The target is a NIPSNAP domain-containing protein from the PVC group.

Target sequence: MSRIVSIHEYELRPGVDPAEFERAVLRYWGEGRPHLPGLEDRWLLKGIKGHRCGRYAAVWIYRDRVSWEAVWGPPDRPVDRRGYPPEWIAWEEFIGQFLDRDPDRIVFSVYEVCR

Starting antibody Fv, with heavy (H:) and light (L:) chains each numbered sequentially: VH: QVQLVQSGAEVKKPGSSVKVSCKASGYTDTNYTVNWVRQAPGQGLEWMGWILPLVDLTYYNPKFKGRVTITADKSTSTAYMELSSLRSEDTAVYYCARGKLLSGLQYWGQGTTVTVSS VL: DIVMTQSPDSLAVSLGERATINCRSSQSLINYFGYNLLEWYQQKPGQPPKLLIYKGDDRASGVPDRFSGSGSGTDFTLTISSLQAEDVAVYYCFHNFLTSQTFGGGTKVEIK

Predicted structure:
Amino acid sequence: MSRIVSIHEYELRPGVDPAEFERAVLRYWGEGRPHLPGLEDRWLLKGIKGHRCGRYAAVWIYRDRVSWEAVWGPPDRPVDRRGYPPEWIAWEEFIGQFLDRDPDRIVFSVYEVCR
Amino acid sequence: QVQLVQSGAEVKKPGSSVKVSCKASGYTDTNYTVNWVRQAPGQGLEWMGWILPLVDLTYYNPKFKGRVTITADKSTSTAYMELSSLRSEDTAVYYCARGKLLSGLQYWGQGTTVTVSS
Amino acid sequence: DIVMTQSPDSLAVSLGERATINCRSSQSLINYFGYNLLEWYQQKPGQPPKLLIYKGDDRASGVPDRFSGSGSGTDFTLTISSLQAEDVAVYYCFHNFLTSQTFGGGTKVEIK
């Protein structure tokens, strides 16, 4: 079964030190948080070229589509925030402290790996 | 449930330092903030800074220009605020306050009176 | 830096009447996920502050129904629908963004 990759693009608030943001995220993840069913890996990316140069994304890698849908619902009927895992809500509350409110929509895309 | 107990009142001379402690009981969640807020006589509330012990993240009100240091000891559930180079205008009641991110400062200490006089 | 401006500075209201306190921020307090990072606190003489409202309109545990928060972005209101004698206090708004947390100047509420 193919892995699922979710990519969340972030914009830092004015005044946030990027090195402090990186350290805080990696420490949070180093505490083993968030724990999500089927989550196999996560990466913090910093853009080095293009329109995302100097900007961040988080990559979340799930074992398969069944595991991903068990957490988030099918793509055309996603769970609402009340159905989110508690550890994901805590993650959002933490990461949201660093993120710019001006682009007030979460920018993310979910991909199935083609083999 | 959660109770915050602060160290006792202090009388200090100008130029010295004060360190106020804030011990929590009845709370086991590590994903919480500790804030320090002071109130001079007859004045409003002034935020001094905070710590998120989970990731050892601190932020300070720049008005204090590095005179404030906030730390936490997770093993004793105790937070500390140290204010250096004390002046008479630092005379105030100092509060610690605690809460989960975005859920507000639900728990407050009783306050610690710090008097700075010669 | 985000500046918080409360109005009025003081307010006299008859028992059982509505009290309305306004708070304006110099910048939007909506975070990336759409939460308003605005809180309301009550402080009675000789006591520490007490949380009333968080996230702009969520009532804290144990806070009576007569207290409500409303507004979004830069303009927020605390309403006491029917003022009681025990509501005589100073009320503060507060924003809780990571690097720039600030209390408003306070609003003293008294019985007319």

All structures and effects described here are computed, and none has been confirmed by experiment.

## Step 1: L:Y32V

The swap L:Y32V, in CDR-L1, comes out ahead of the starting design in the prediction. The tyrosine hydrogen bonds to the backbone of target E9 and rests against target loop residues L99 and I106. Valine gives up the hydrogen bond, keeps both hydrophobic neighbors and also meets R105. A compact nonpolar side chain may settle against this loop more easily than a long aromatic one. The swap is kept, and this variant becomes the parent sequence.

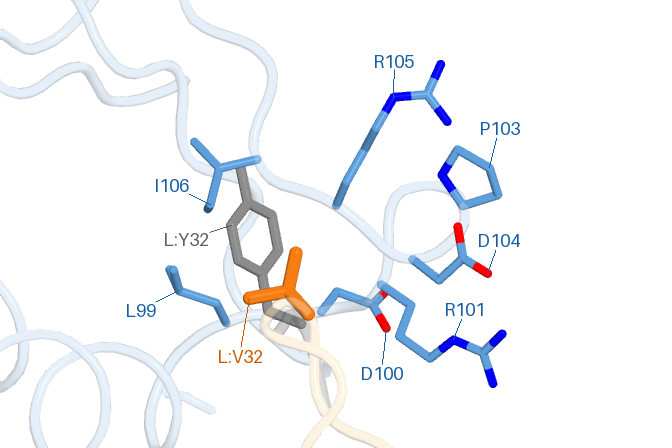
L:Y32V beside target L99, R105 and I106, with the old side chain in gray, the new one in orange and target residues in blue. Only one of the repeated predictions is pictured each time, with dashes for its possible hydrogen bonds; only those that persist from model to model count as bonds in the text.

## Step 2: L:V32M and L:F33I

Together, L:V32M and L:F33I rank far lower than the parent sequence. In the parent, L:V32 lies against the target loop, while L:F33 covers E92, I95, G96, L99 and I106 and hydrogen bonds to R81 through its backbone. The model cannot place the variant reliably, so its contacts are unknown. Losing the broad ring or lengthening its neighbor could each spoil the fit, and the two effects cannot be separated. Both swaps are dropped.

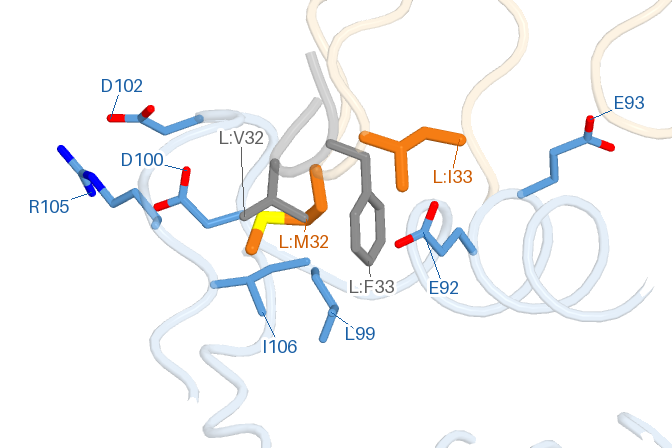
L:V32M and L:F33I with target E92, L99, R105 and I106.

## Step 3: L:Y35K

L:Y35K is predicted to destabilize the complex substantially. The CDR-L1 tyrosine leans on target R81 and hydrogen bonds to it. Lysine instead brings a positive charge close to that arginine, so repulsion probably adds to the loss of the ring. On the heavy chain, H:D29 also loses its salt bridge with R33 and H:V55 its contact with A24, which suggests a wider shift. The parent sequence is unchanged.

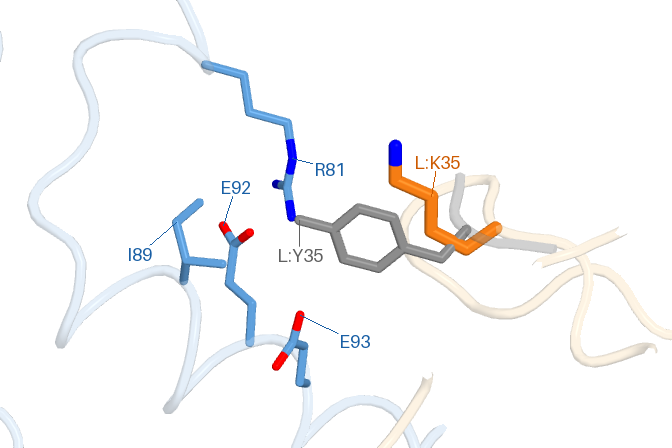
L:Y35K near target R81, I89, E92 and E93.

## Step 4: H:L57E, L:F33W and L:N96Y

With H:L57E, L:F33W and L:N96Y, the design is much less likely to bind, by the model. In the parent, H:L57 of CDR-H2 touches target E20 and F98, L:F33 sits among I95, G96 and L99, and the backbone of L:N96 in CDR-L3 hydrogen bonds to Q97. No dependable arrangement emerges for the variant. A glutamate beside E20 could be repelled, and either larger ring could crowd the interface, but no single cause can be identified. None of the swaps is retained.

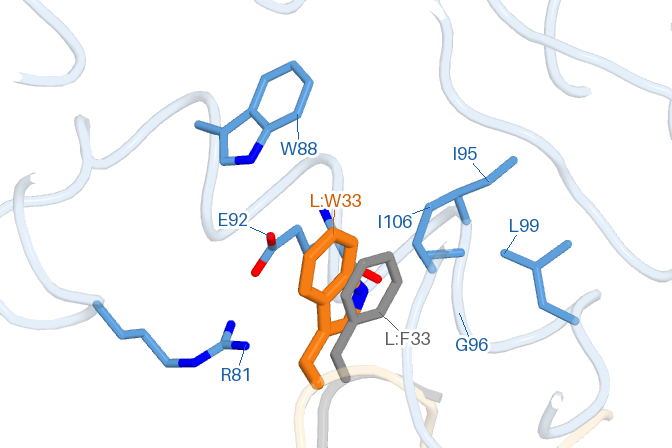
L:F33W near target R81, I95, G96 and L99, with the variant laid onto the parent's pose.

## Step 5: H:Y59F

H:Y59F falls behind the parent sequence in the prediction. This CDR-H2 tyrosine only grazes target E20 in the parent, although the two share a hydrogen bond in the starting design. Phenylalanine lacks the hydroxyl and makes no consistent contact with the target. The hydroxyl may therefore matter more than the faint contact implies, and tyrosine stays.

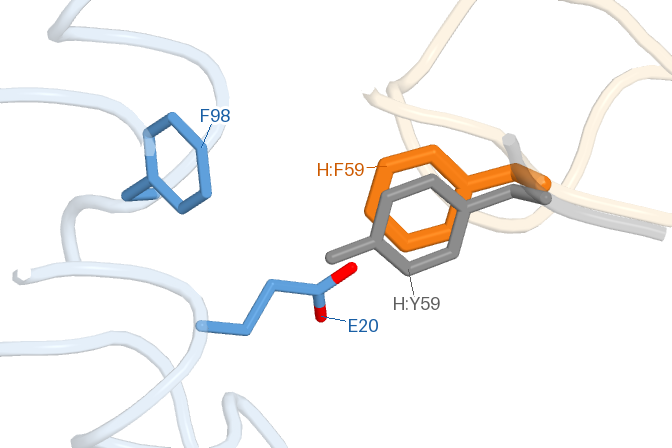
H:Y59F with target E20 and F98.

## Step 6: L:F97I

L:F97I leaves the ranking essentially unchanged. Both the old and new CDR-L3 side chains lie against R13, in a target loop. The aromatic ring apparently offers that arginine little that a branched aliphatic group cannot supply. The swap is not carried forward.

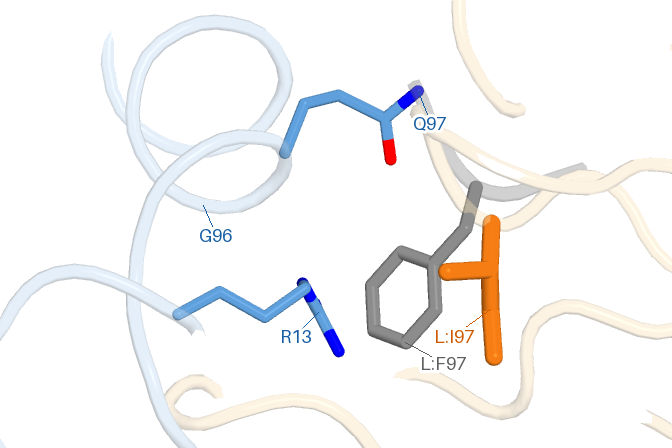
L:F97I with target R13, G96 and Q97.

## Step 7: H:L102F

H:L102F is computed to be strongly unfavorable. The CDR-H3 leucine rests on E93 in a target helix, and phenylalanine keeps that contact while also reaching Q97. The contacts alone do not explain the drop, though a rigid, bulkier ring may fit poorly against this polar surface. The parent sequence keeps its leucine.

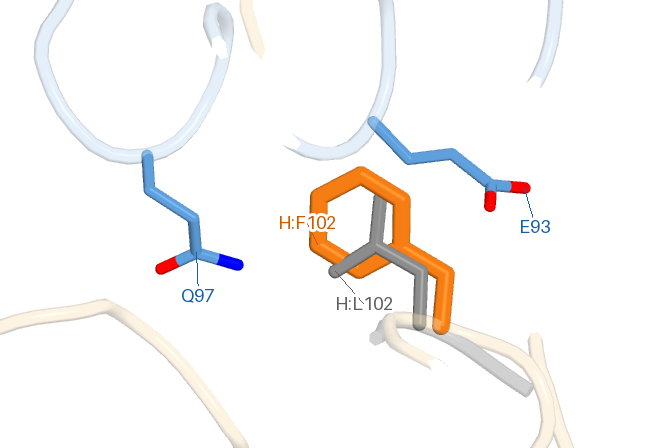
H:L102F beside target E93 and Q97.

## Step 8: H:D29F, L:N96I and L:L98Y

The combination of H:D29F, L:N96I and L:L98Y comes out far behind in the prediction. In the parent, H:D29 of CDR-H1 forms a salt bridge with target R33. L:N96 and L:L98 both hydrogen bond to Q97 through their backbones, and the leucine side chain touches Q97 and F98. The variant's position on the target is too uncertain to read contacts from. Phenylalanine cannot form the salt bridge, and the other swaps might distort CDR-L3, but their individual costs are unknown. The whole set is discarded.

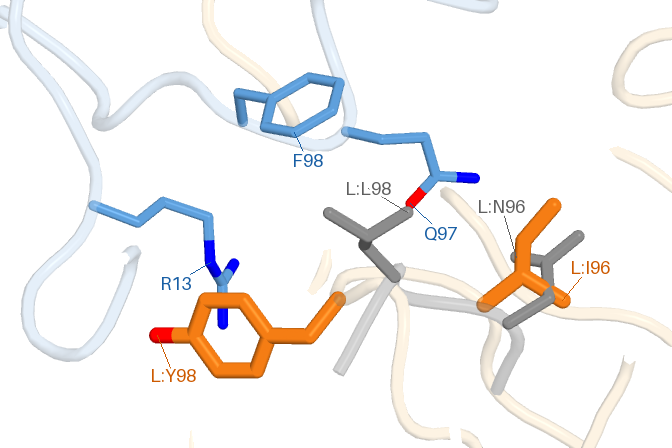
L:L98Y and L:N96I near target R13, Q97 and F98, with the variant laid onto the parent's pose.

## Step 9: H:L57F, H:L102Y and L:V32F

H:L57F, H:L102Y and L:V32F jointly rank much lower than the parent sequence. Each puts a ring in place of an aliphatic side chain that already meets the target: H:L57 at E20 and F98, H:L102 at E93, and L:V32 at L99, R105 and I106. The model finds no convincing way to dock this variant. Excess bulk would be consistent with steps 1 and 7, although no swap is isolated here. The parent sequence stands.

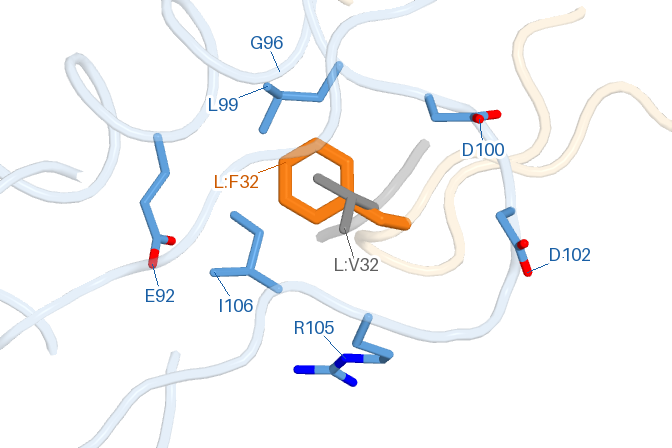
L:V32F with target L99, R105 and I106.

## Step 10: H:L101I

H:L101I is computed to be about neutral. Leucine at this CDR-H3 position contacts F94 and Q97 on the target helix, and isoleucine touches both as well as E93. The site seems to accept either shape of a medium-sized hydrophobic side chain, with no evident gain from the added contact. The swap is not adopted in this step.

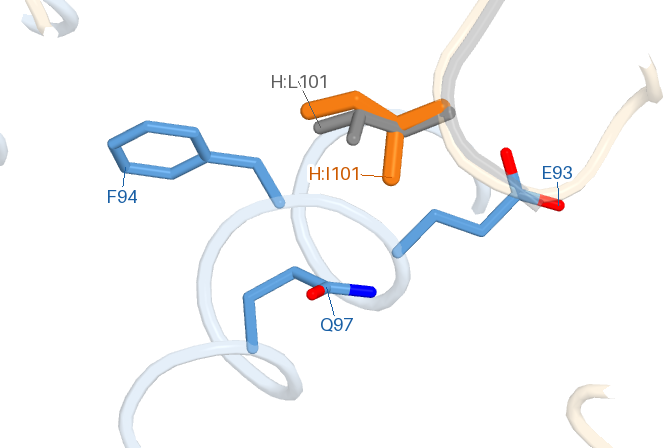
H:L101I against target E93, F94 and Q97.

## Step 11: H:Y59H

By the model, H:Y59H makes binding less likely. Tyrosine brushes target E20, whereas histidine sits at the margin of both E20 and Q97, and H:V55 loses its contact with A24. Such light contacts explain little. Taken with step 5, the result suggests that this site prefers tyrosine's combination of reach and a terminal hydroxyl, so the parent sequence keeps it.

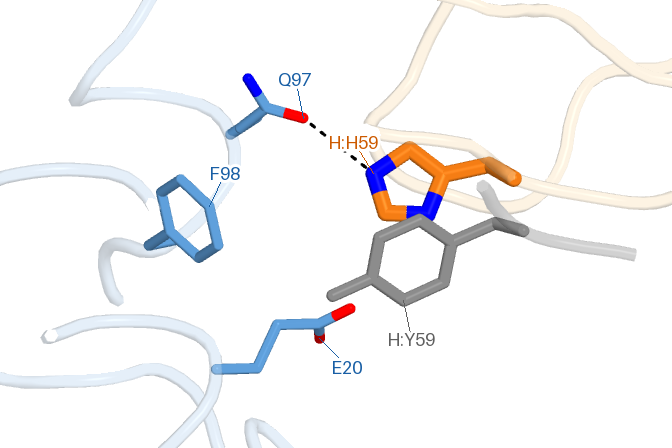
H:Y59H near target E20, Q97 and F98.

## Step 12: L:Y35W and L:F97E

The pair L:Y35W and L:F97E is predicted to stabilize the complex. Tryptophan loses tyrosine's hydrogen bond to target R81 but stays against that residue and spreads onto I89, E92 and E93. At L:97, glutamate replaces simple contact with R13 by salt bridges to R13 and R101. A broader ring on the helical surface and an acid between basic loop residues are both plausible gains, though their shares cannot be told apart. Both swaps enter the parent sequence.

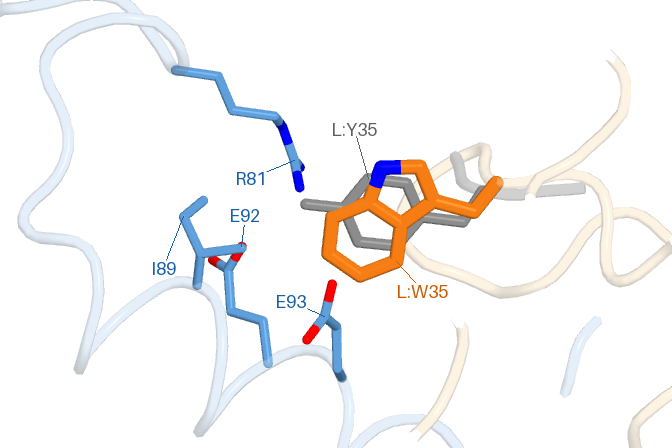
L:Y35W with target R81, I89, E92 and E93.

## Step 13: H:L52F, H:L101I and H:S103K

H:L52F, H:L101I and H:S103K together rank higher than the parent sequence. H:F52 in CDR-H2 keeps the leucine's contact with target F94, and H:I101 again adds E93 to F94 and Q97. In CDR-H3, H:S103 hardly reaches E93, while lysine lies along it and forms a salt bridge. Elsewhere, L:K55 gains close contact with E93, and L:L98 loses its backbone hydrogen bond to Q97.

Since H:L101I alone was neutral on an earlier parent, the new charge pair or the aromatic contact with F94 is the likelier source of the gain, but neither is tested alone. All three swaps are carried forward.

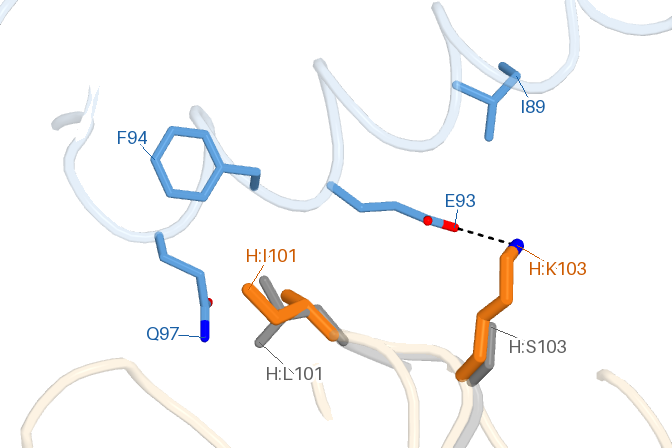
H:L101I and H:S103K with target I89, E93, F94 and Q97.

## Step 14: L:S28G

L:S28G comes out about level with the parent sequence in the prediction. The CDR-L1 serine makes only glancing contact with target R101, and glycine forms a backbone hydrogen bond to it. That bond brings no clear benefit, perhaps because glycine also loosens the loop. Serine is retained.

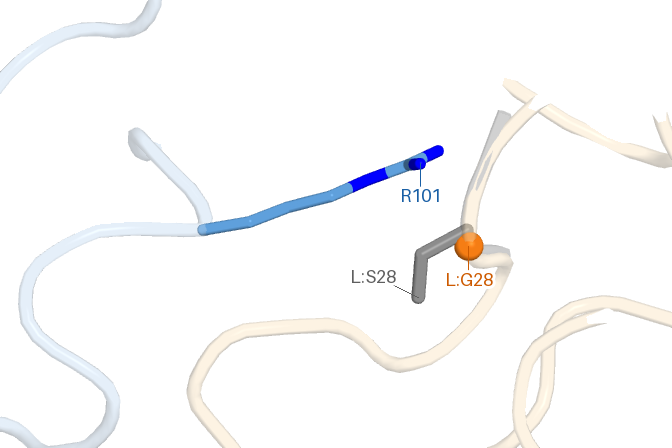
L:S28G beside target R101.

## The resulting design

The best design overall is the one from step 13, carrying H:L52F, H:L101I, H:S103K, L:Y32V, L:Y35W and L:F97E. It ranks far higher than the starting design, and its interface is predicted with confidence.

Final sequence: VH: QVQLVQSGAEVKKPGSSVKVSCKASGYTDTNYTVNWVRQAPGQGLEWMGWIFPLVDLTYYNPKFKGRVTITADKSTSTAYMELSSLRSEDTAVYYCARGKILKGLQYWGQGTTVTVSS VL: DIVMTQSPDSLAVSLGERATINCRSSQSLINVFGWNLLEWYQQKPGQPPKLLIYKGDDRASGVPDRFSGSGSGTDFTLTISSLQAEDVAVYYCFHNELTSQTFGGGTKVEIK

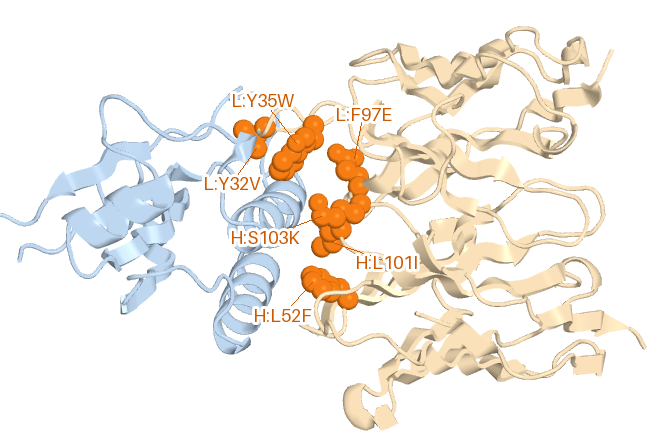
The whole final complex, with the target in pale blue, the binder in pale orange and side chains that differ from the start as orange spheres.

## What the target wants from a binder

The predictions favor hydrophobic cover along the target helix from I89 to F98 and the loop that follows. H:F52, H:V55 and H:I101 gather around F94, H:L57 and L:L98 meet F98, and L:F33 and L:W35 spread rings over the surface near E92. Size preferences are local: valine beats tyrosine at L:32, leucine beats phenylalanine at H:102, and H:101 takes leucine or isoleucine.

Around this core, the favored design pairs opposite charges. H:K103 and L:K55 face E93, while the acids H:D29, H:D56 and L:E97 face R33, R27 and R13, respectively. Tyrosine is preferred at H:59, where it hydrogen bonds to E20 in the final model.

The predictions argue against a positive charge at L:35 beside R81, a ring at H:102, and phenylalanine or histidine at H:59. Replacing H:L57, L:F33 or L:N96 calls for caution, although those swaps fare badly only as parts of combinations and are never tested singly.